The binder covers a mostly helical surface of an anti-sigma factor antagonist from an Omnitrophica bacterium, where methionine, valine and isoleucine side chains lie among polar and positively charged residues.

The target sequence is: MSLDIKIIKKRDYVYSAELAGAIDGESYQQLEEELKEIIDEKTKAVILDMGRVDYISSIGIRVVVWAKKQLQKRNATFAMINLQPQIKKVFEMMKILPMVDIFSNMPEADKYIDQIIKDEIAKKNP

The starting 65-residue minibinder is: NDAMWDDEEALRYGDGVLDLLYRYVRIERSPEGDSEAGRAEMRELMRRFKALRKEMEEYVARQAQ

Modelled complex:
């Protein structure tokens, strides 16, 4: 199975990755490498758009967990949107949902991320 | 647990669990899911999922010793 990845810079230090296909043993390194290129010390948020992802394997879930941890270490946000029903069920039953922030769509994720960024600015400029 | 994602055997357990879940959801979303035969298969898949997940969790717990 193949995976198509499209990186979009939404604004300074905020990225989304539009994914299509399968995240598995043949594609997980591709995803990991693309994410490494947008996650650095300045990155504030990465949004994974799963709307066209129809399959994820254990090693694919490893990349998702890794990405969450990389952003968490940098006090940045990792969010996922548009999970297909079978993928959401998998995440629920594998107890992945508590580890990640999942939203129905991009506007809801944007609202959450905007609030976090506003709160961080307020802390620095009381 | 983060340790399971670095353990090759834990990943194999995970793929087995995922196979059962994908099969369960495929039936659930199909017309077969409204039949007694489909519901019986879904119950069996859920039983196997719970058993295999427990095995995986026990394996992972032993590795954390």
């Amino acid at each position: 199975m193949s995976l198509d990845i499209k990186i979009i810079k939404k604004r300074d230090y905020v990225y989304s990755a539009e994914l299509a296909g399968a995240i598995d043993g043949e594609s997980y390194q591709q995803l990991e490498e693309e994410l490494k290129e947008i996650i650095d010390e300045k990155t504030k948020a990465v949004i994974l758009d799963m709307g066209r992802v129809d399959y994820i394997s254990s090693i694919g879930i490893r990349v998702v967990v890794w990405a969450k941890k990389q952003l968490q270490k940098r006090n940045a946000t990792f969010a996922m949107i548009n999970l297909q029903p079978q993928i959401k069920k998998v995440f629920e039953m594998m107890k992945i949902l508590p580890m990640v922030d999942i939203f129905s769509n991009m506007p809801e994720a944007d609202k959450y991320i905007d609030q976090i960024i506003k709160d961080e600015i307020a802390k620095k400029n009381p | 647990n983060d340790a399971m994602w670095d353990d090759e055997e834990a990943l194999r357990y995970g793929d087995g669990v995922l196979d059962l879940l994908y099969r369960y959801v495929r039936i659930e979303r199909s017309p077969e899911g409204d039949s007694e035969a489909g519901r019986a298969e879904m119950r069996e898949l859920m039983r196997r999922f719970k058993a295999l997940r427990k095995e995986m969790e026990e394996y992972v717990a032993r590795q954390a010793q």

All structures and effects on binding here come from computation, not experiment. Each candidate makes mutations in the template, the best binder so far, and is compared with it.

Consider Leu21 to Met with Tyr22 to Leu. Does this raise, lower or preserve binding?

It sharply lowers predicted binding. In the template, Leu21 rests against target Val90 and Met93, while Tyr22 contacts target Tyr55, Gln86, Ile87 and Val90 and hydrogen-bonds to the Ile56 backbone. The candidate cannot be placed reliably, and neither mutation can be blamed alone.

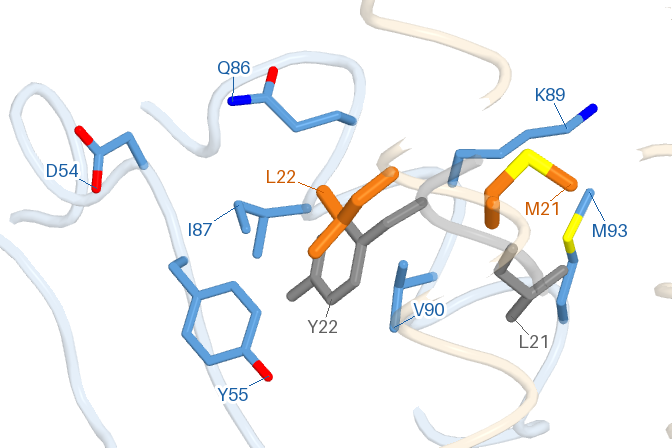
Leu21 to Met and Tyr22 to Leu, old side chains gray and new orange, beside target Tyr55, Val90 and Met93 in blue. Throughout, dashed lines are the polar contacts of just the one model drawn; the text counts only contacts that most of the models share.

Is the Leu18 to Trp candidate expected to keep, gain or lose binding?

It is likely to lose a great deal. Leu18 fits among target Ser57, Ser58, Ile61, Val90 and Met94. Tryptophan yields no dependable binding arrangement, probably because its rings overfill that space.

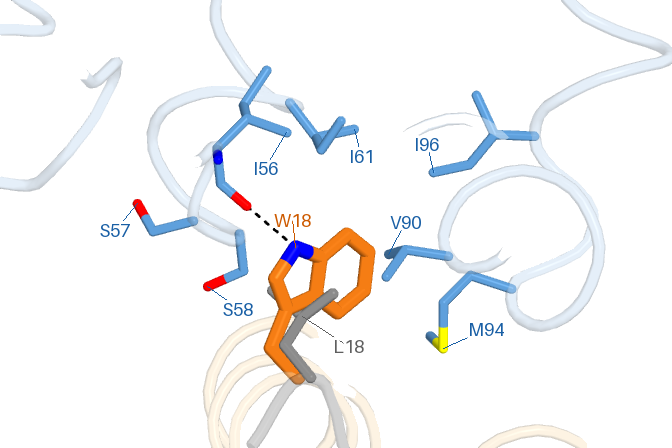
Leu18 to Trp among target Ile61, Val90 and Met94.

Would Arg29 to Asp with Phe49 to Trp disrupt binding?

Yes, modelled binding weakens. Aspartate gives up Arg29's faint contact with target Pro85, while tryptophan meets target Met93 as phenylalanine does. These small differences leave the loss unexplained.

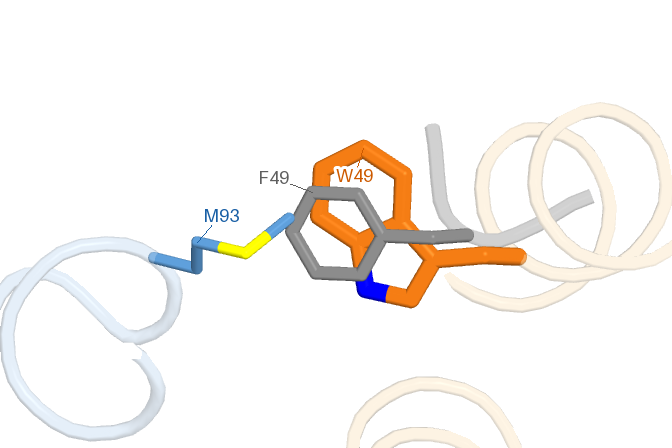
Phe49 to Trp beside target Met93.

Where does a candidate with Asp2 to Asn, Trp5 to Tyr and Asp15 to Ser stand against the template?

Far behind in the prediction, with no trustworthy placement. In the template, Asp2 forms a salt bridge with target Lys69, Trp5 covers target Ser58, Ile61, Arg62, Val65 and Ile96, and Asp15 hydrogen-bonds to target Ser58. Lost charge, ring area or reach could each matter.

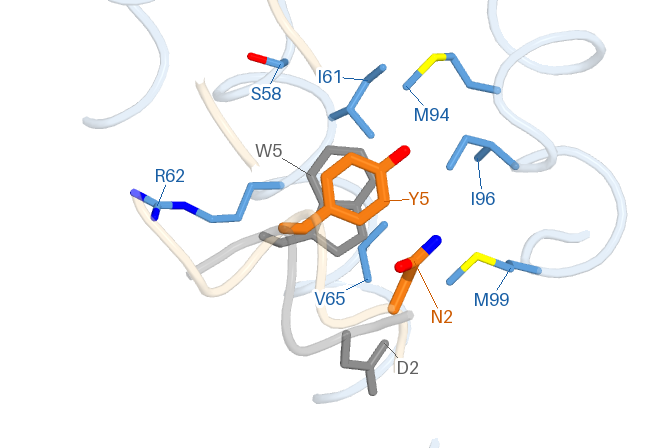
Trp5 to Tyr and Asp2 to Asn, with target Ile61, Arg62 and Val65.

Do Tyr22 to Phe, Tyr24 to Trp and Glu28 to His together do anything to binding?

Yes, they are predicted to weaken it. Phe22 loses the hydrogen bond to target Ile56 and contact with Gln86. Trp24 grazes target Lys89, His28 leaves it, and binder Leu18 parts from target Val90. No single cause is isolated.

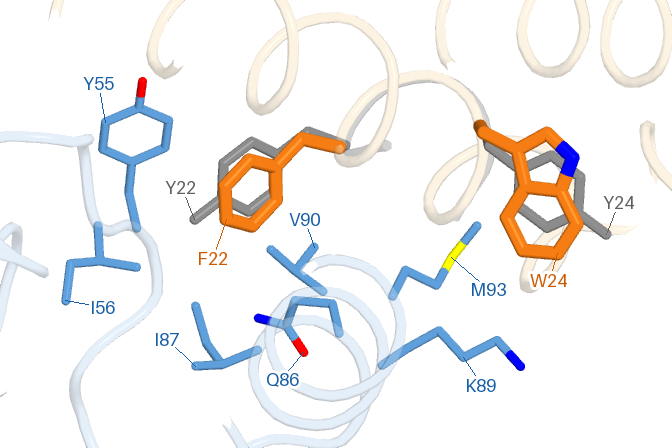
Tyr22 to Phe and Tyr24 to Trp, with target Tyr55, Ile56 and Lys89.

Consider Phe49 to Ser. Does binding rise, fall or hold?

Computed binding falls steeply, and no convincing complex emerges. Phe49 reaches from the binder's second helix to target Met93, providing nonpolar cover that small, polar serine presumably cannot.

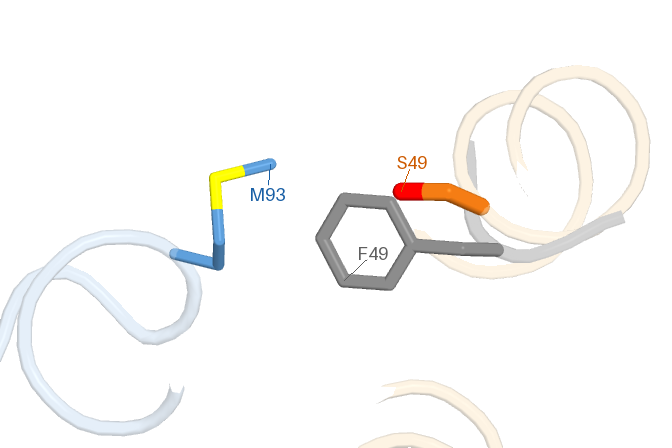
Phe49 to Ser, laid onto the template's pose, beside target Met93.

Should we expect Leu11 to Glu to keep, gain or lose binding?

Expect a large loss. Glutamate keeps the backbone hydrogen bond to target Ser58 but trades packing there for contact with target Ile59 and a salt bridge to Arg62. Binder Trp5 gains target Met99, while binder Tyr22 loses target Ile87. The new charge pair apparently cannot replace leucine's fit.

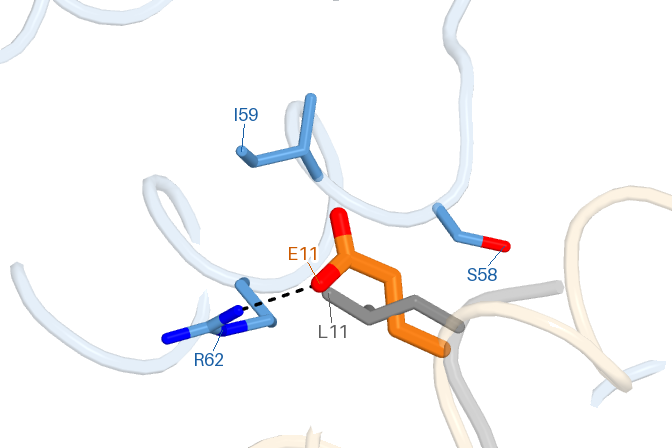
Leu11 to Glu near target Ser58, Ile59 and Arg62.

Would Met46 to Phe disrupt binding?

No, predicted binding looks undisturbed. Either hydrophobic side chain lies against target Met93, suggesting some freedom of shape here. The template keeps methionine.

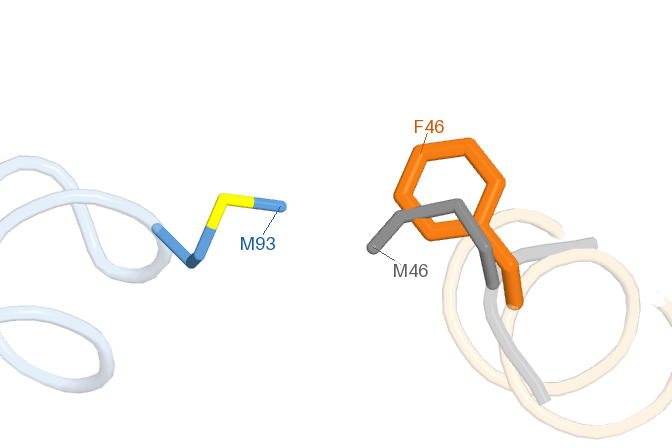
Met46 to Phe beside target Met93.

Where does Leu21 to Ala stand relative to the template?

Ahead in predicted binding, so it becomes the template. Alanine still touches target Val90 and Met93. Binder Tyr24 now reaches target Met93, and binder Arg29 target Gln86, although binder Trp5, Asp15 and Leu18 shed some contacts. A smaller side chain may let this stretch of the first helix settle closer.

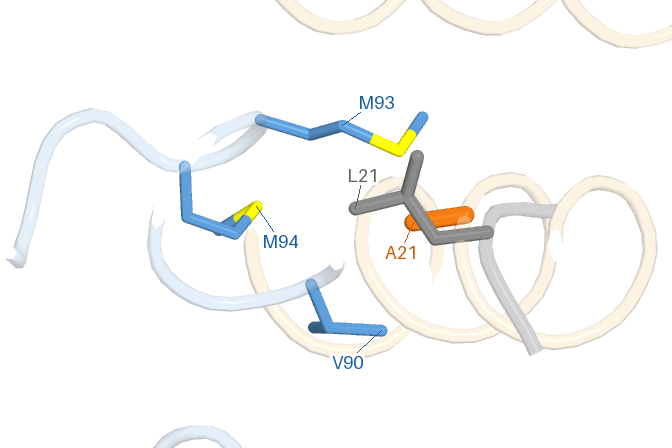
Leu21 to Ala facing target Val90, Met93 and Met94.

Does Tyr22 to Phe alone do anything to binding?

Not really, it is computed to be neutral, and tyrosine stays. The ring still meets target Tyr55, Ile87 and Val90, so the hydroxyl's bond to target Ile56 seems dispensable in this template.

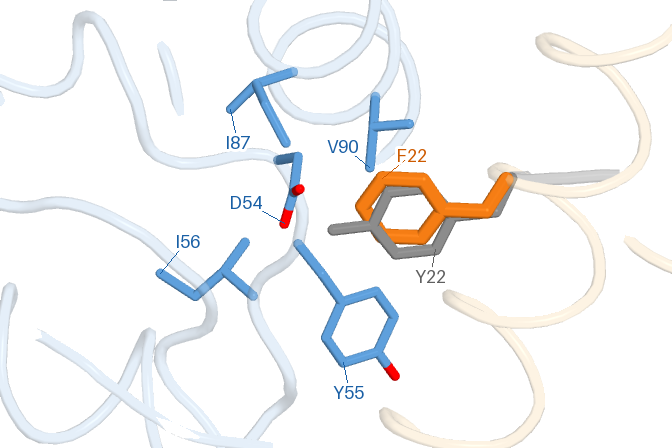
Tyr22 to Phe among target Tyr55, Ile56, Ile87 and Val90.

Consider Tyr24 to His with Arg29 to Leu. Does this raise, lower or preserve binding?

It preserves modelled binding, and neither is kept. His24 still contacts target Met93, and Leu29 adds target Lys89 to Pro85 and Gln86. Binder Glu28 and Met46 also gain contacts, without evident benefit.

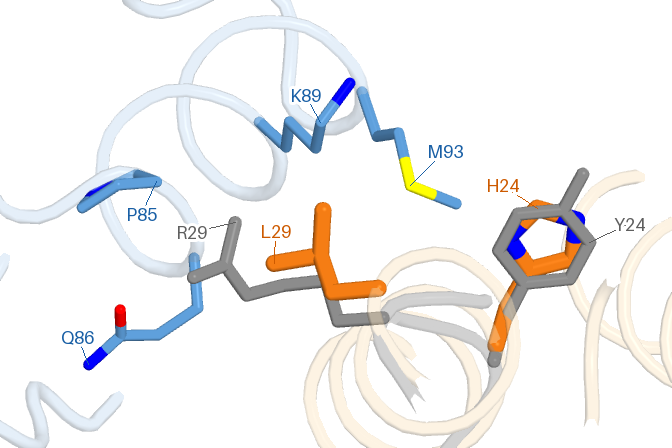
Arg29 to Leu and Tyr24 to His, with target Pro85, Gln86, Lys89 and Met93.

Is Arg29 to Met with Arg53 to Phe expected to keep, gain or lose binding?

It is likely to gain, and both carry forward. Met29 retains contact with target Pro85 and Gln86. Arg53 hydrogen-bonds to the target's Met93 backbone but puts positive charge near its Lys95. Phenylalanine instead lies against target Met94 and Lys95, plausibly replacing repulsion with nonpolar packing.

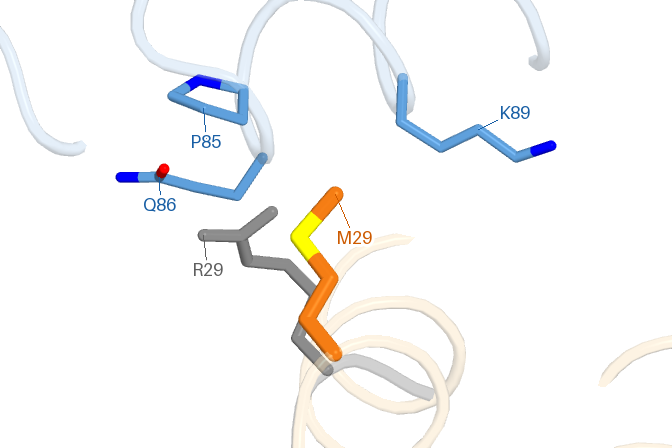
Arg29 to Met near target Pro85, Gln86 and Lys89.

Would Asp2 to Leu with Glu57 to Asp disrupt binding?

No, computed binding looks undisturbed, and the template stands. Leu2 adds target Val65 and Met99 to the Lys69 contact, while Asp57 drops a glancing touch on target Lys95. Both sit near the binder's ends, which may contribute little.

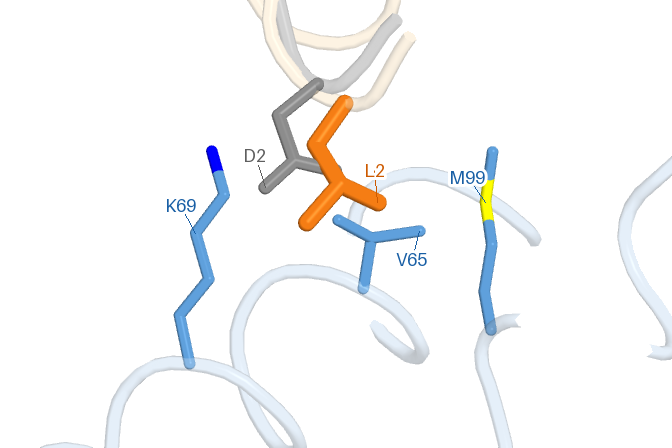
Asp2 to Leu near target Val65, Lys69 and Met99.

Where does returning Met29 to Arg leave the candidate?

Level with the template in predicted binding, so Met29 stays. Both side chains lean on target Pro85 and Gln86. This points to Phe53 as the source of the earlier paired gain.

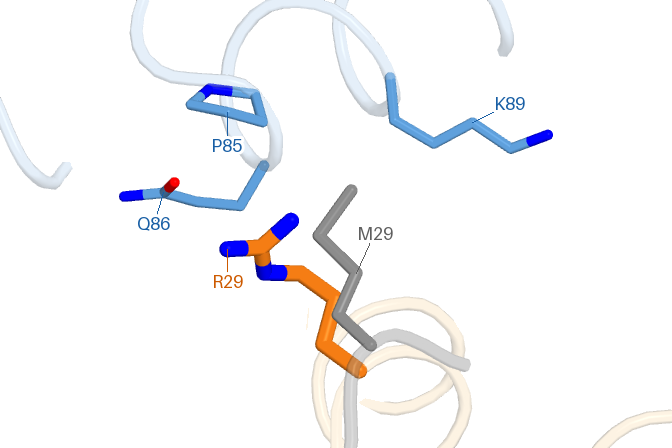
Met29 to Arg beside target Pro85, Gln86 and Lys89.

Do Asp2 to Ser and Glu57 to Met change binding at all?

Not appreciably in the prediction, and neither is adopted. Ser2 keeps contact with target Lys69 and adds a hydrogen bond, while Met57 loses the marginal contact with target Lys95.

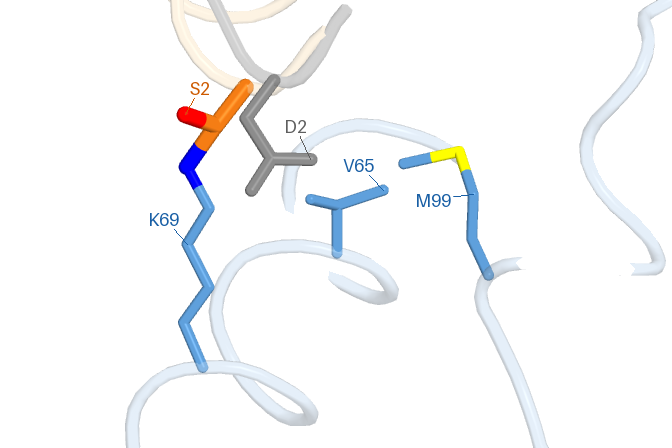
Asp2 to Ser with target Val65, Lys69 and Met99.

Consider Leu11 to Ala with Val25 to Arg. Does binding rise, fall or hold?

Predicted binding falls greatly. Ala11 keeps its backbone hydrogen bond but stops packing against target Ser58 and Arg62. Arg25 still meets target Gln86 and Lys89, yet binder Glu28 loses its salt bridge to that lysine and binder Met29 loses its contacts. Lost packing or crowding by arginine may outweigh new contacts from binder Trp5.

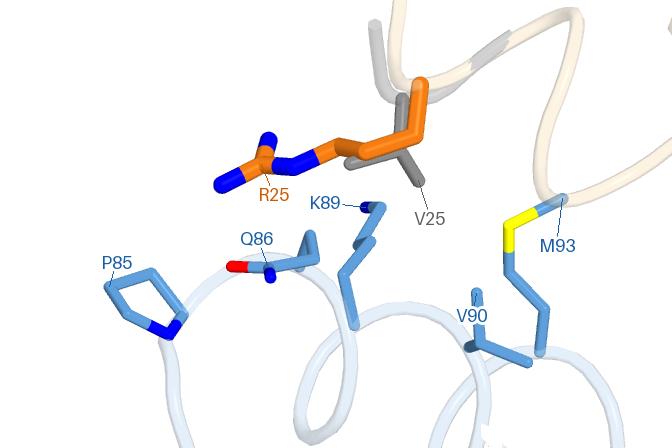
Val25 to Arg near target Gln86 and Lys89.

Should returning Ala21 to Leu keep, gain or lose binding?

It is expected to lose binding. Leucine adds target Met94 to Val90 and Met93, and binder Met46 replaces binder Tyr24 against target Met93. The extra bulk again seems to hinder the helix's fit.

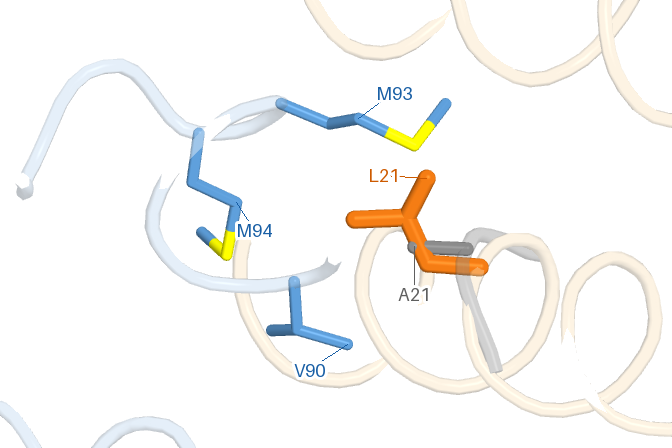
Ala21 to Leu facing target Val90, Met93 and Met94.

Would Asp6 to Glu, Met29 to Arg and Met56 to Arg disrupt binding?

No, they enhance predicted binding, and all are kept. Asp6 only brushes target Arg62 and Lys69, whereas the longer glutamate forms a salt bridge with that lysine. Arg56 newly grazes target Met94, Arg29 holds target Pro85 and Gln86, and binder Glu28 loses its bridge to target Lys89. Since Arg29 alone looks neutral, Glu6 or Arg56 probably helps, but no candidate separates them.

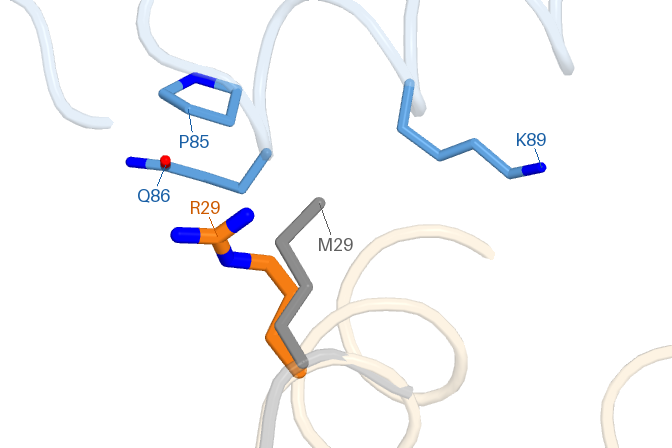
Met29 to Arg with target Pro85, Gln86 and Lys89.

Which design is best overall?

This last candidate is, with predicted binding far above the start. It carries Asp6 to Glu, Leu21 to Ala, Arg53 to Phe and Met56 to Arg.

Its sequence is: NDAMWEDEEALRYGDGVLDLAYRYVRIERSPEGDSEAGRAEMRELMRRFKALFKEREEYVARQAQ

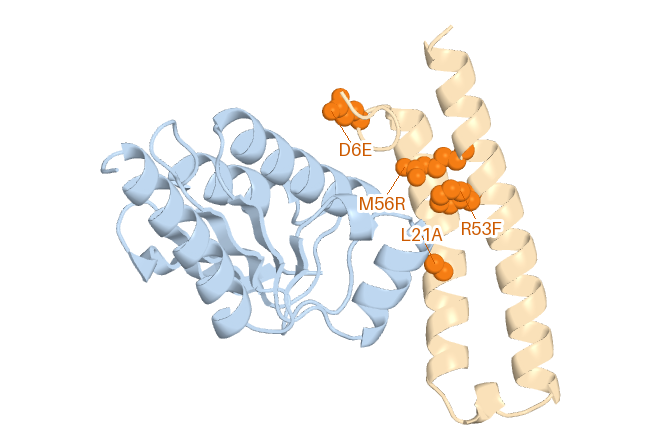
The final complex, target pale blue and binder pale orange, with side chains that differ from the start as orange spheres.

What does this target want from a binder?

The predictions favor nonpolar side chains of well-matched size over target Ile61, Val90, Met93 and Met94: leucine at binder position 18, small alanine at 21, and phenylalanine at 49 and 53. An aromatic ring suits position 22, with its hydroxyl apparently optional. They also favor keeping binder Leu11 against target Ser58. Binder Trp5, Asp15 and Val25 look worth retaining, as does Glu6 opposite target Lys69, though that evidence comes from combined mutations. Binder positions 2, 29, 46 and 57 appear more tolerant.

The predictions disfavor extra bulk at binder positions 18 and 21, glutamate at 11, serine at 49 and, probably, positive charge at 53 beside target Lys95.